The site on this DUF3052 domain-containing protein posed a mixed chemical problem: basic side chains, an aspartate, small hydrophobic residues and strand backbone all lay within one footprint. A nanobody covering it had to accommodate charged, polar and nonpolar groups together. All structures and binding effects described here were predicted by computation, and none was measured in a laboratory.

Target: MSVISKLQIKPGQSVVVLGKPDDVQLEIEAAGDAAAADAVLAFVTTSGDLLGTDAQAALAAARRDALAWVAYPKGGKLGTDLNRDTLAAALSERGVRPVRQVAIDDTWSALRFRPGD

Starting nanobody: EVQLVESGGGLVQPGGSLRLSCAASGFTLRFYIMSWVRQAPGKGLEWIGRIELDGSTAYNPSLKSLVTISRDNSKNTLYLQMNSLRAEDTATYYCAKHDDDDGDGGGITNIDYWGQGTTVTVSS

Backbone model:
Amino acid sequence: MSVISKLQIKPGQSVVVLGKPDDVQLEIEAAGDAAAADAVLAFVTTSGDLLGTDAQAALAAARRDALAWVAYPKGGKLGTDLNRDTLAAALSERGVRPVRQVAIDDTWSALRFRPGD
Amino acid sequence: EVQLVESGGGLVQPGGSLRLSCAASGFTLRFYIMSWVRQAPGKGLEWIGRIELDGSTAYNPSLKSLVTISRDNSKNTLYLQMNSLRAEDTATYYCAKHDDDDGDGGGITNIDYWGQGTTVTVSS
């Protein structure tokens, strides 16, 4: 299954990708305004990055129930202090809830968030 | 350290019901896809079902009328309710923690930790 299909992105939907490292290859023609996008995929490396504008854009997308994904390094790679538990817990305190995780590649996983209960 | 400890197995009469528990430690259960899997004596592994991060469940179609998966997040515990048990339900029952999804749906793929199992025997 392709990464686009795993991210539940359908043909014709607008996608904004934020903070993506150059060495991550996505089959996505990303463009547009994060506030209006059907899907937002924000790459974060550390817990400090969750305070930045890229993470905030993903949270805003989650709150309007767009396709909101936050990608993070798995297995402690890239010096991350994040894992699934800490990322999910941190964003759950900010009005969203985790609903799905997928692997993007050998280094990155992504969690999908929807509005909190 | 990740641990999964199943309990609640034992001898039960045909037609009976049983609830199995899986106490999880070393991770936050509700942030992972969790499955129940069973193995009857001399048979292969049979996937029973899973619970997703959002609490939604999916079941093996052949078993879905007999089983219910639930969890208690405050106790970090997964449950399997089984009803109308028959002799063919005799098996060792395992709970299992998934690492990531594989994008292909349910089953026993992407399991990184298994419990030791609890044995259910359905007999008169």

Residues are numbered sequentially along each chain, without an antibody scheme. Initially, binder T28, F31 and Y32 in CDR1 met the target helix around D85, and binder L53 and D54 in CDR2 rested on the target strand around V99. The acidic CDR3 reached target K74 and R84. Each mutant was compared with the reference, the best design up to that point.

## Mutant 1

D100->W in CDR3 ranked worse than the starting design. The aspartate had formed salt bridges with target K74 and R84 and a hydrogen bond with S109. Tryptophan is bulky and uncharged, probably a poor match for this basic patch, although the mutant could not be placed reliably.

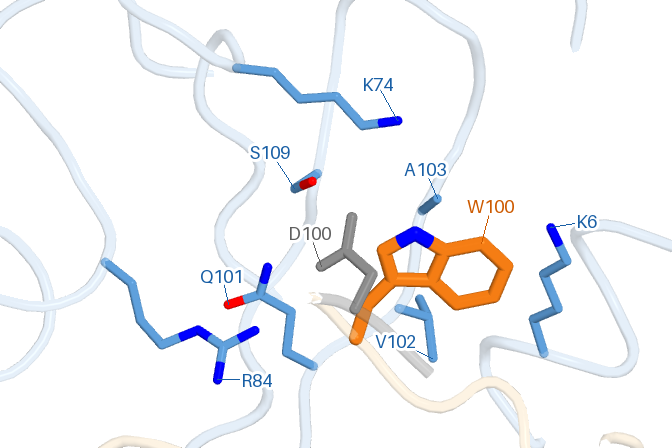
D100->W, with the old side chain in gray, the new one in orange, and target residues including K74, R84 and S109 in blue. Dashes in these pictures mark polar contacts in a single prediction; some don't hold up in repeat predictions, and the text doesn't count them.

## Mutant 2

F31->K + D99->Q + D101->Y + G103->W was predicted to be strongly deleterious. Binder F31 had covered target D85, A88, A89 and P98, while the two aspartates had contacted target R84 and V102. No dependable complex emerged. Placing charge on a largely nonpolar patch and making CDR3 less acidic may both have contributed.

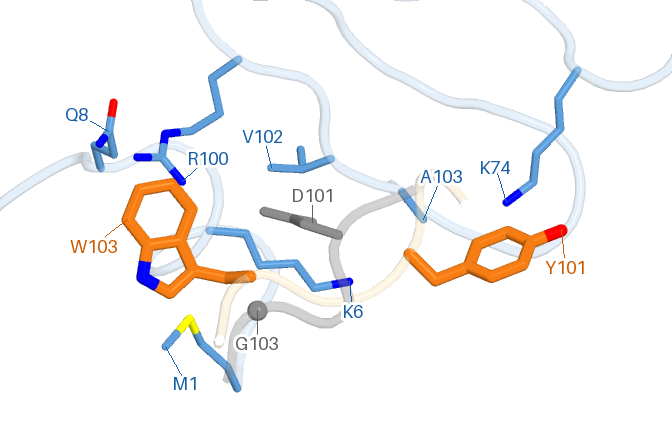
G103->W and D101->Y, overlaid on the earlier pose, near target M1, K6, R100 and V102.

## Mutant 3

With Y32->M in CDR1, predicted affinity was lower. The tyrosine had lain against target R84 and D85 and hydrogen-bonded to D85. Methionine offers neither ring nor hydroxyl, a plausible cause, though its own position remained uncertain.

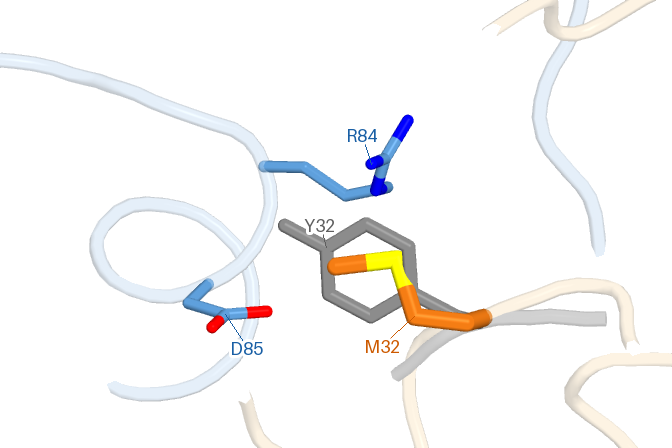
Y32->M beside target R84 and D85.

## Mutant 4

D99->E in CDR3 came out ahead in the prediction and became the reference. Both residues hydrogen-bonded to target R84 through their backbone, so that contact did not explain the gain. Binder L53 newly touched target Q101, suggesting that the longer acid allowed a small adjustment in fit.

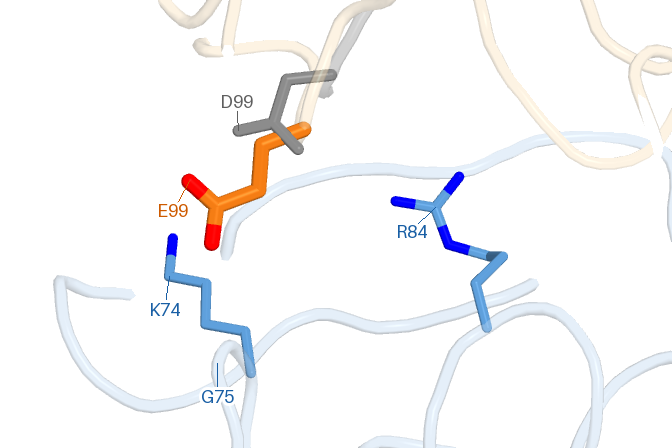
D99->E near target K74, G75 and R84.

## Mutant 5

D101->P in CDR3 was predicted to bind far worse. In the reference, the backbone of binder D101 hydrogen-bonded to target Q101 and A103. Proline merely rested against Q101, and the backbone bond from binder F31 to target R84 also disappeared. Lacking an amide hydrogen and restricted by its ring, proline probably disrupted pairing with the target strand.

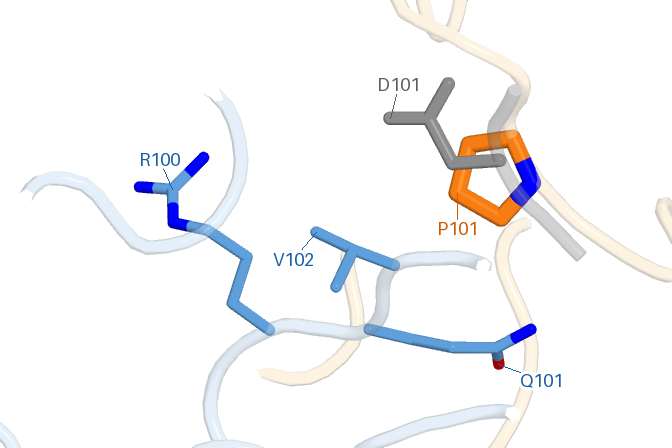
D101->P alongside target R100, Q101 and V102.

## Mutant 6

F31->Y + L53->I + D100->E + I108->F ranked better, and all four edits were carried forward. Binder Y31 packed against target R84 in place of A89, and binder I53 against target P98 in place of Q101. Binder E100 kept hydrogen bonds to target Q101 and S109 but lacked the aspartate's salt bridges in this model. Binder position 108 made no persistent contact before or after.

The backbone of binder D101 also paired with that of target Q101. A better fit along the strand may have offset the lost bridges, but no single edit could be credited.

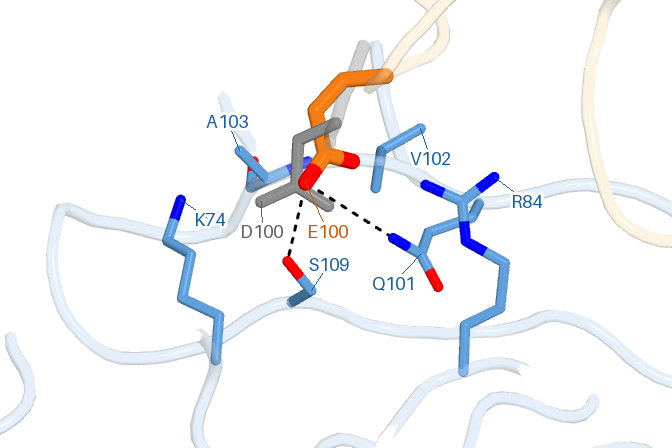
D100->E among target K74, R84, Q101 and S109.

## Mutant 7

D54->S in CDR2 was predicted to be neutral, and the reference stood. Serine touched target V99 just as aspartate had, suggesting that this contact with a nonpolar residue did not depend on charge.

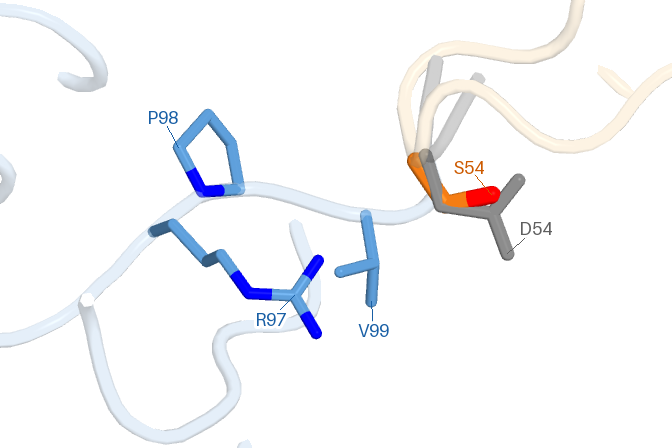
D54->S near target R97, P98 and V99.

## Mutant 8

I33->V + E52->D was predicted to be beneficial and gave the new reference. Neither position contacted the target steadily before or after, so direct contacts offered no explanation. Each edit shortened a side chain next to an interface residue, binder Y32 or I53, and the pair may have helped CDR1 and CDR2 settle.

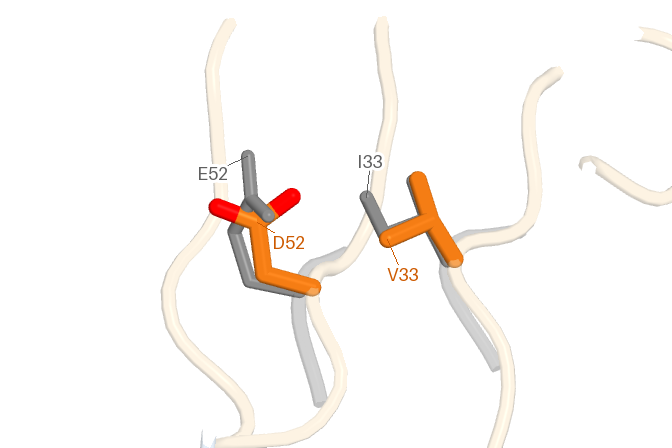
I33->V and E52->D, with no target residue close enough to draw.

## Mutant 9

Y31->I + I53->F + D54->I + E99->T fell far behind in the prediction. Binder Y31 and I53 had shared target P98 between them, binder D54 had touched target V99, and the backbone of binder E99 had bonded to target R84. The mutant had no trustworthy placement. Reshaping the side chains around P98 may have spoiled the fit, but the four effects were inseparable.

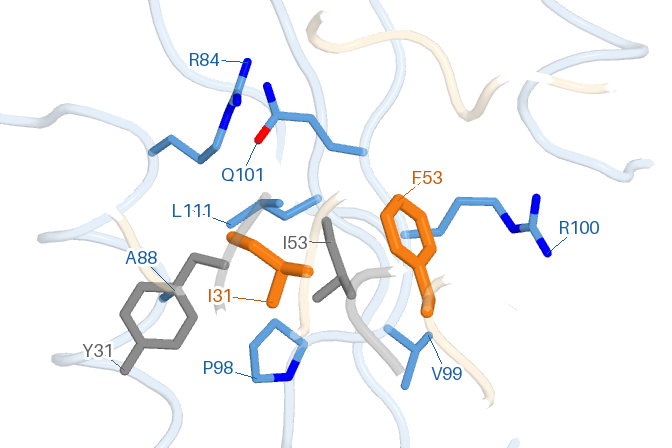
Y31->I and I53->F with target R84, A88, P98, V99 and R100.

## Mutant 10

Predicted affinity was much lower for H98->N + E99->K in CDR3. Binder H98 had only grazed target R84, and binder K99 retained the backbone bond to it. Further along, however, binder E100 lost contact with target A103, and binder D101 lost its salt bridge to target R100 and its backbone pairing with Q101. Charge reversal near a basic surface may have displaced the loop, though the histidine's loss could also have mattered.

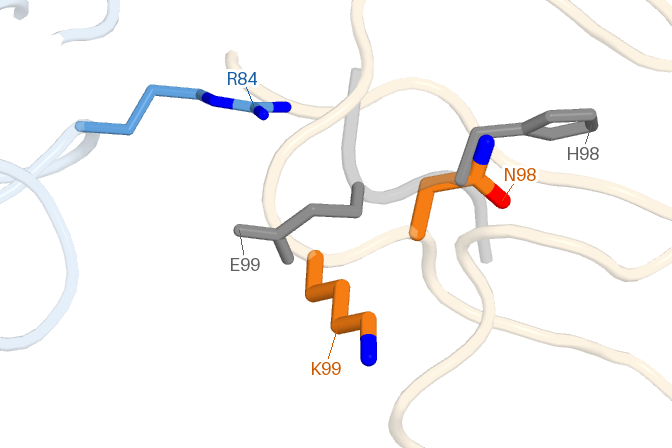
E99->K and H98->N beside target R84.

## Mutant 11

Y31->F + I53->L + E99->D + E100->D, which restored four starting residues, ranked far worse. Binder D100 bridged both target K74 and R84, whereas E100 in the current reference bridged only K74. Yet binder L53 lost target P98, and binder D101 lost its bonds to target R100 and Q101. The added salt bridge apparently could not compensate for poorer engagement of the strand.

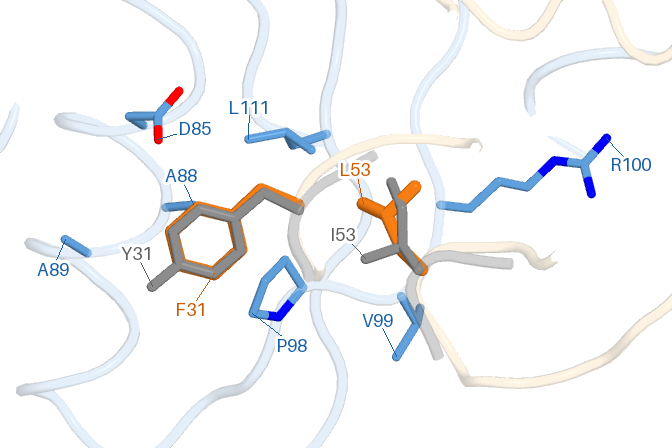
Y31->F and I53->L near target D85, A88, P98 and V99.

## Mutant 12

R30->Y + Y31->R + I53->V + E100->D was predicted to bind much worse. Binder R30 had scarcely reached target P98, but the other three residues had engaged the target helix, the strand and K74. The new contacts could not be established. Arginine may have been ill suited to target A88 and P98, and shorter side chains at binder positions 53 and 100 may have added to the loss.

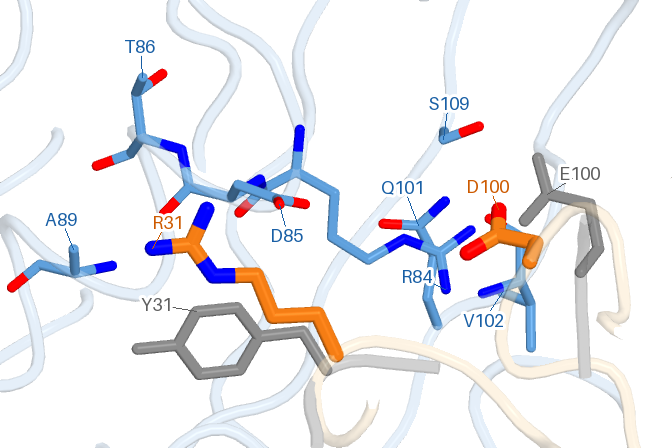
E100->D and Y31->R, overlaid on the earlier pose, with target R84, D85, Q101 and S109.

## Mutant 13

D104->G in CDR3 left predicted affinity about unchanged and was not retained. The aspartate had only brushed target M1, and glycine made no lasting contact, so this acid appeared dispensable.

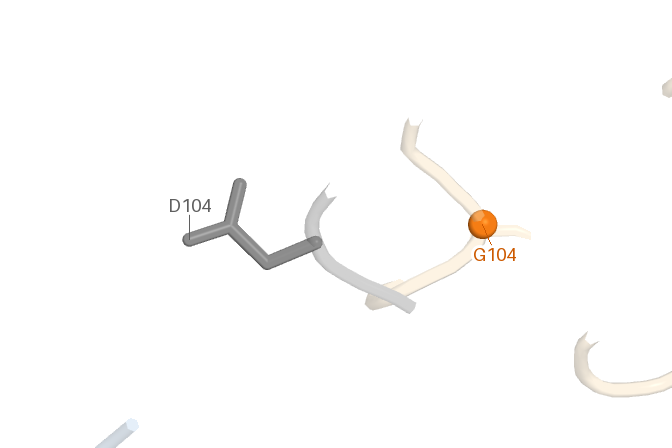
D104->G, with the old binder overlaid on the new pose and no target residue near enough to draw.

## Mutant 14

R30->Q in CDR1 ranked about level with the reference, which was kept. A marginal contact with target P98 disappeared, as did the hydrogen bonds from binder E100 to target S109 and from binder D101 to target Q101. Those losses carried no clear penalty, cautioning against attributing an outcome to any one modelled bond.

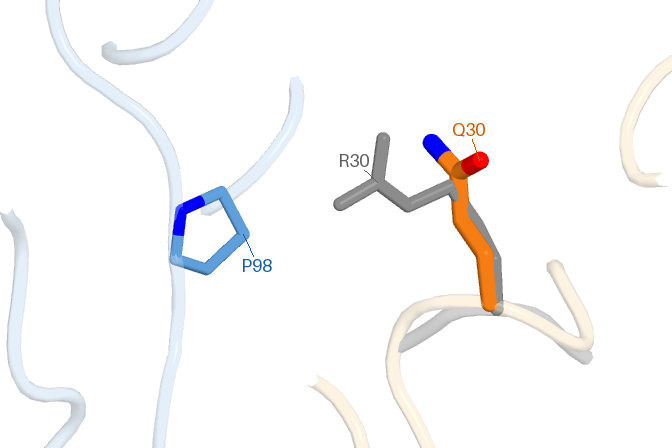
R30->Q next to target P98.

## Mutant 15

G106->P in CDR3 was predicted to be deleterious. Neither residue had a stable contact with the target, so the cause was presumably indirect. Glycine permits backbone angles that proline cannot adopt, and the loop may have needed that freedom.

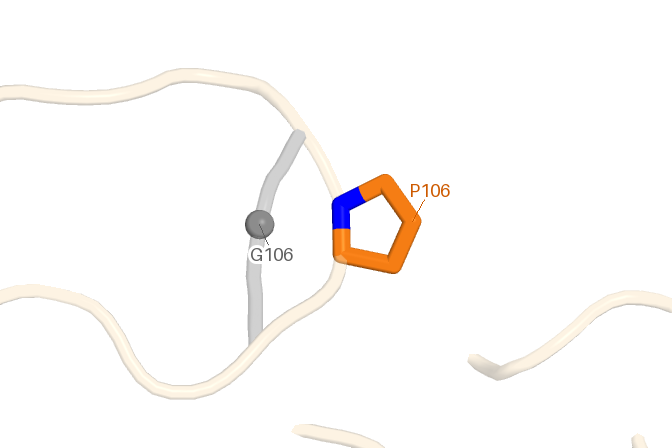
G106->P, with the old binder overlaid on the new pose and no target residue within drawing range.

## Mutant 16

Y31->A + Y32->W + D101->N + D102->Q came out far behind in the prediction. The tyrosines had covered the target helix, while binder D101 and D102 had formed salt bridges with target R100 and K6, respectively. No convincing binding geometry was found. Resizing both aromatic positions and neutralizing both acids probably disturbed separate parts of the interface at once.

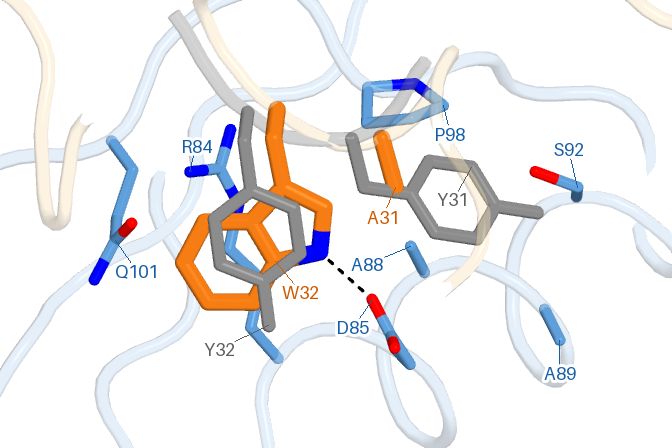
Y31->A and Y32->W near target R84, D85, A88 and P98.

## Mutant 17

Y32->F, the removal of one hydroxyl, gave a much lower predicted affinity. The ring still lay against target R84 and D85, but its hydrogen bond to D85 was gone, and neighboring binder Y31 shifted its packing from target R84 to A89. Together with the methionine result, this suggested that the hydroxyl helped anchor CDR1 on the helix.

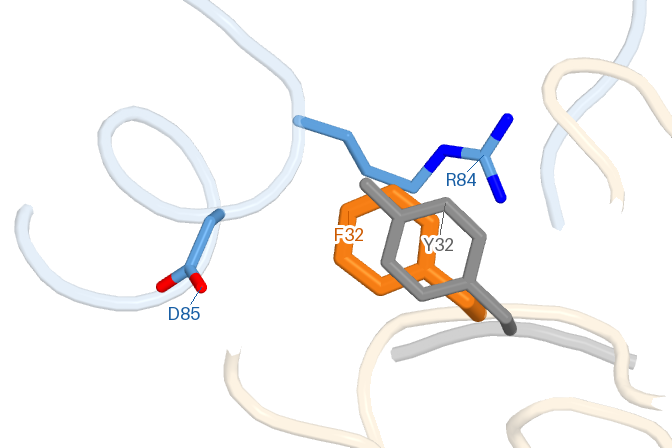
Y32->F against target R84 and D85.

## Mutant 18

E100->L in CDR3 ranked far worse. Leucine preserved contact with target A103 but gave up the salt bridge to K74 and the hydrogen bonds to Q101 and S109. Binder D101 also lost its bridge to target R100. As with tryptophan, a hydrophobic side chain seemed unable to replace a carboxylate among these polar partners.

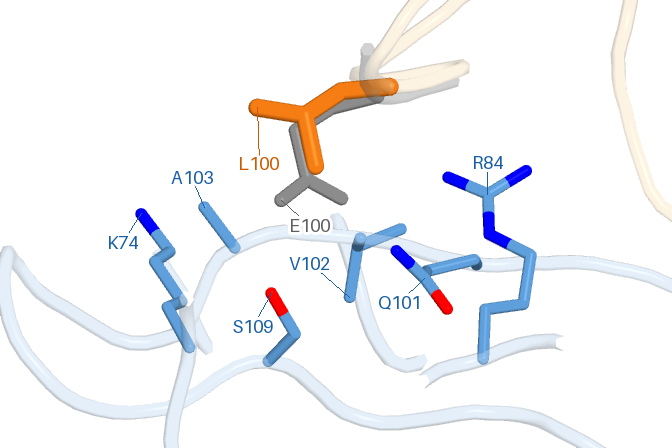
E100->L among target K74, Q101, A103 and S109.

## Best design and site preferences

The best design was mutant 8, which carried F31->Y + I33->V + E52->D + L53->I + D99->E + D100->E + I108->F. It ranked far better than the starting nanobody, and its interface was predicted with moderate confidence.

Final nanobody: EVQLVESGGGLVQPGGSLRLSCAASGFTLRYYVMSWVRQAPGKGLEWIGRIDIDGSTAYNPSLKSLVTISRDNSKNTLYLQMNSLRAEDTATYYCAKHEEDDGDGGGFTNIDYWGQGTTVTVSS

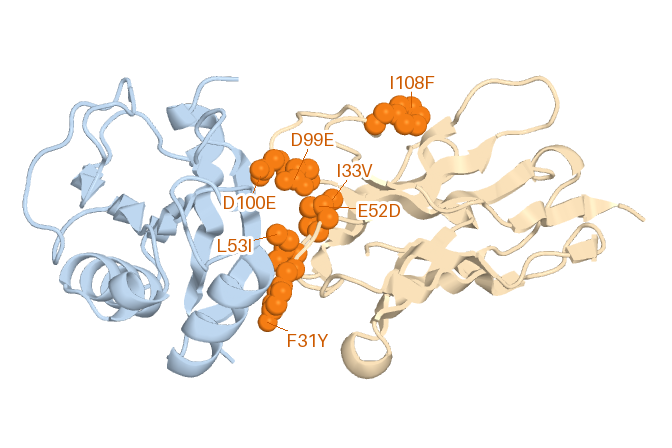
The final complex, with the target in pale blue, the binder in pale orange and the side chains that differ from the start as orange spheres.

At the target helix, the predictions favored an aromatic residue at binder position 31, although it was only varied alongside other edits, and specifically tyrosine at 32, which joined binder T28 in hydrogen-bonding to target D85. An aliphatic side chain at binder position 53 covered target P98 to R100. Binder positions 30, 54 and 104 tolerated the single edits tried.

In CDR3, the predictions favored an acidic run: glutamate at 99, a carboxylate at 100 facing target K74, Q101 and S109, and aspartates at 101 and 102 to meet target R100 and K6, with backbone available to pair with the strand. They disfavored removing the hydroxyl at binder position 32, hydrophobic residues at 100, and proline at 101 or 106. Positive charge at binder position 31 or 99 also appeared best avoided, though that evidence came only from combined edits.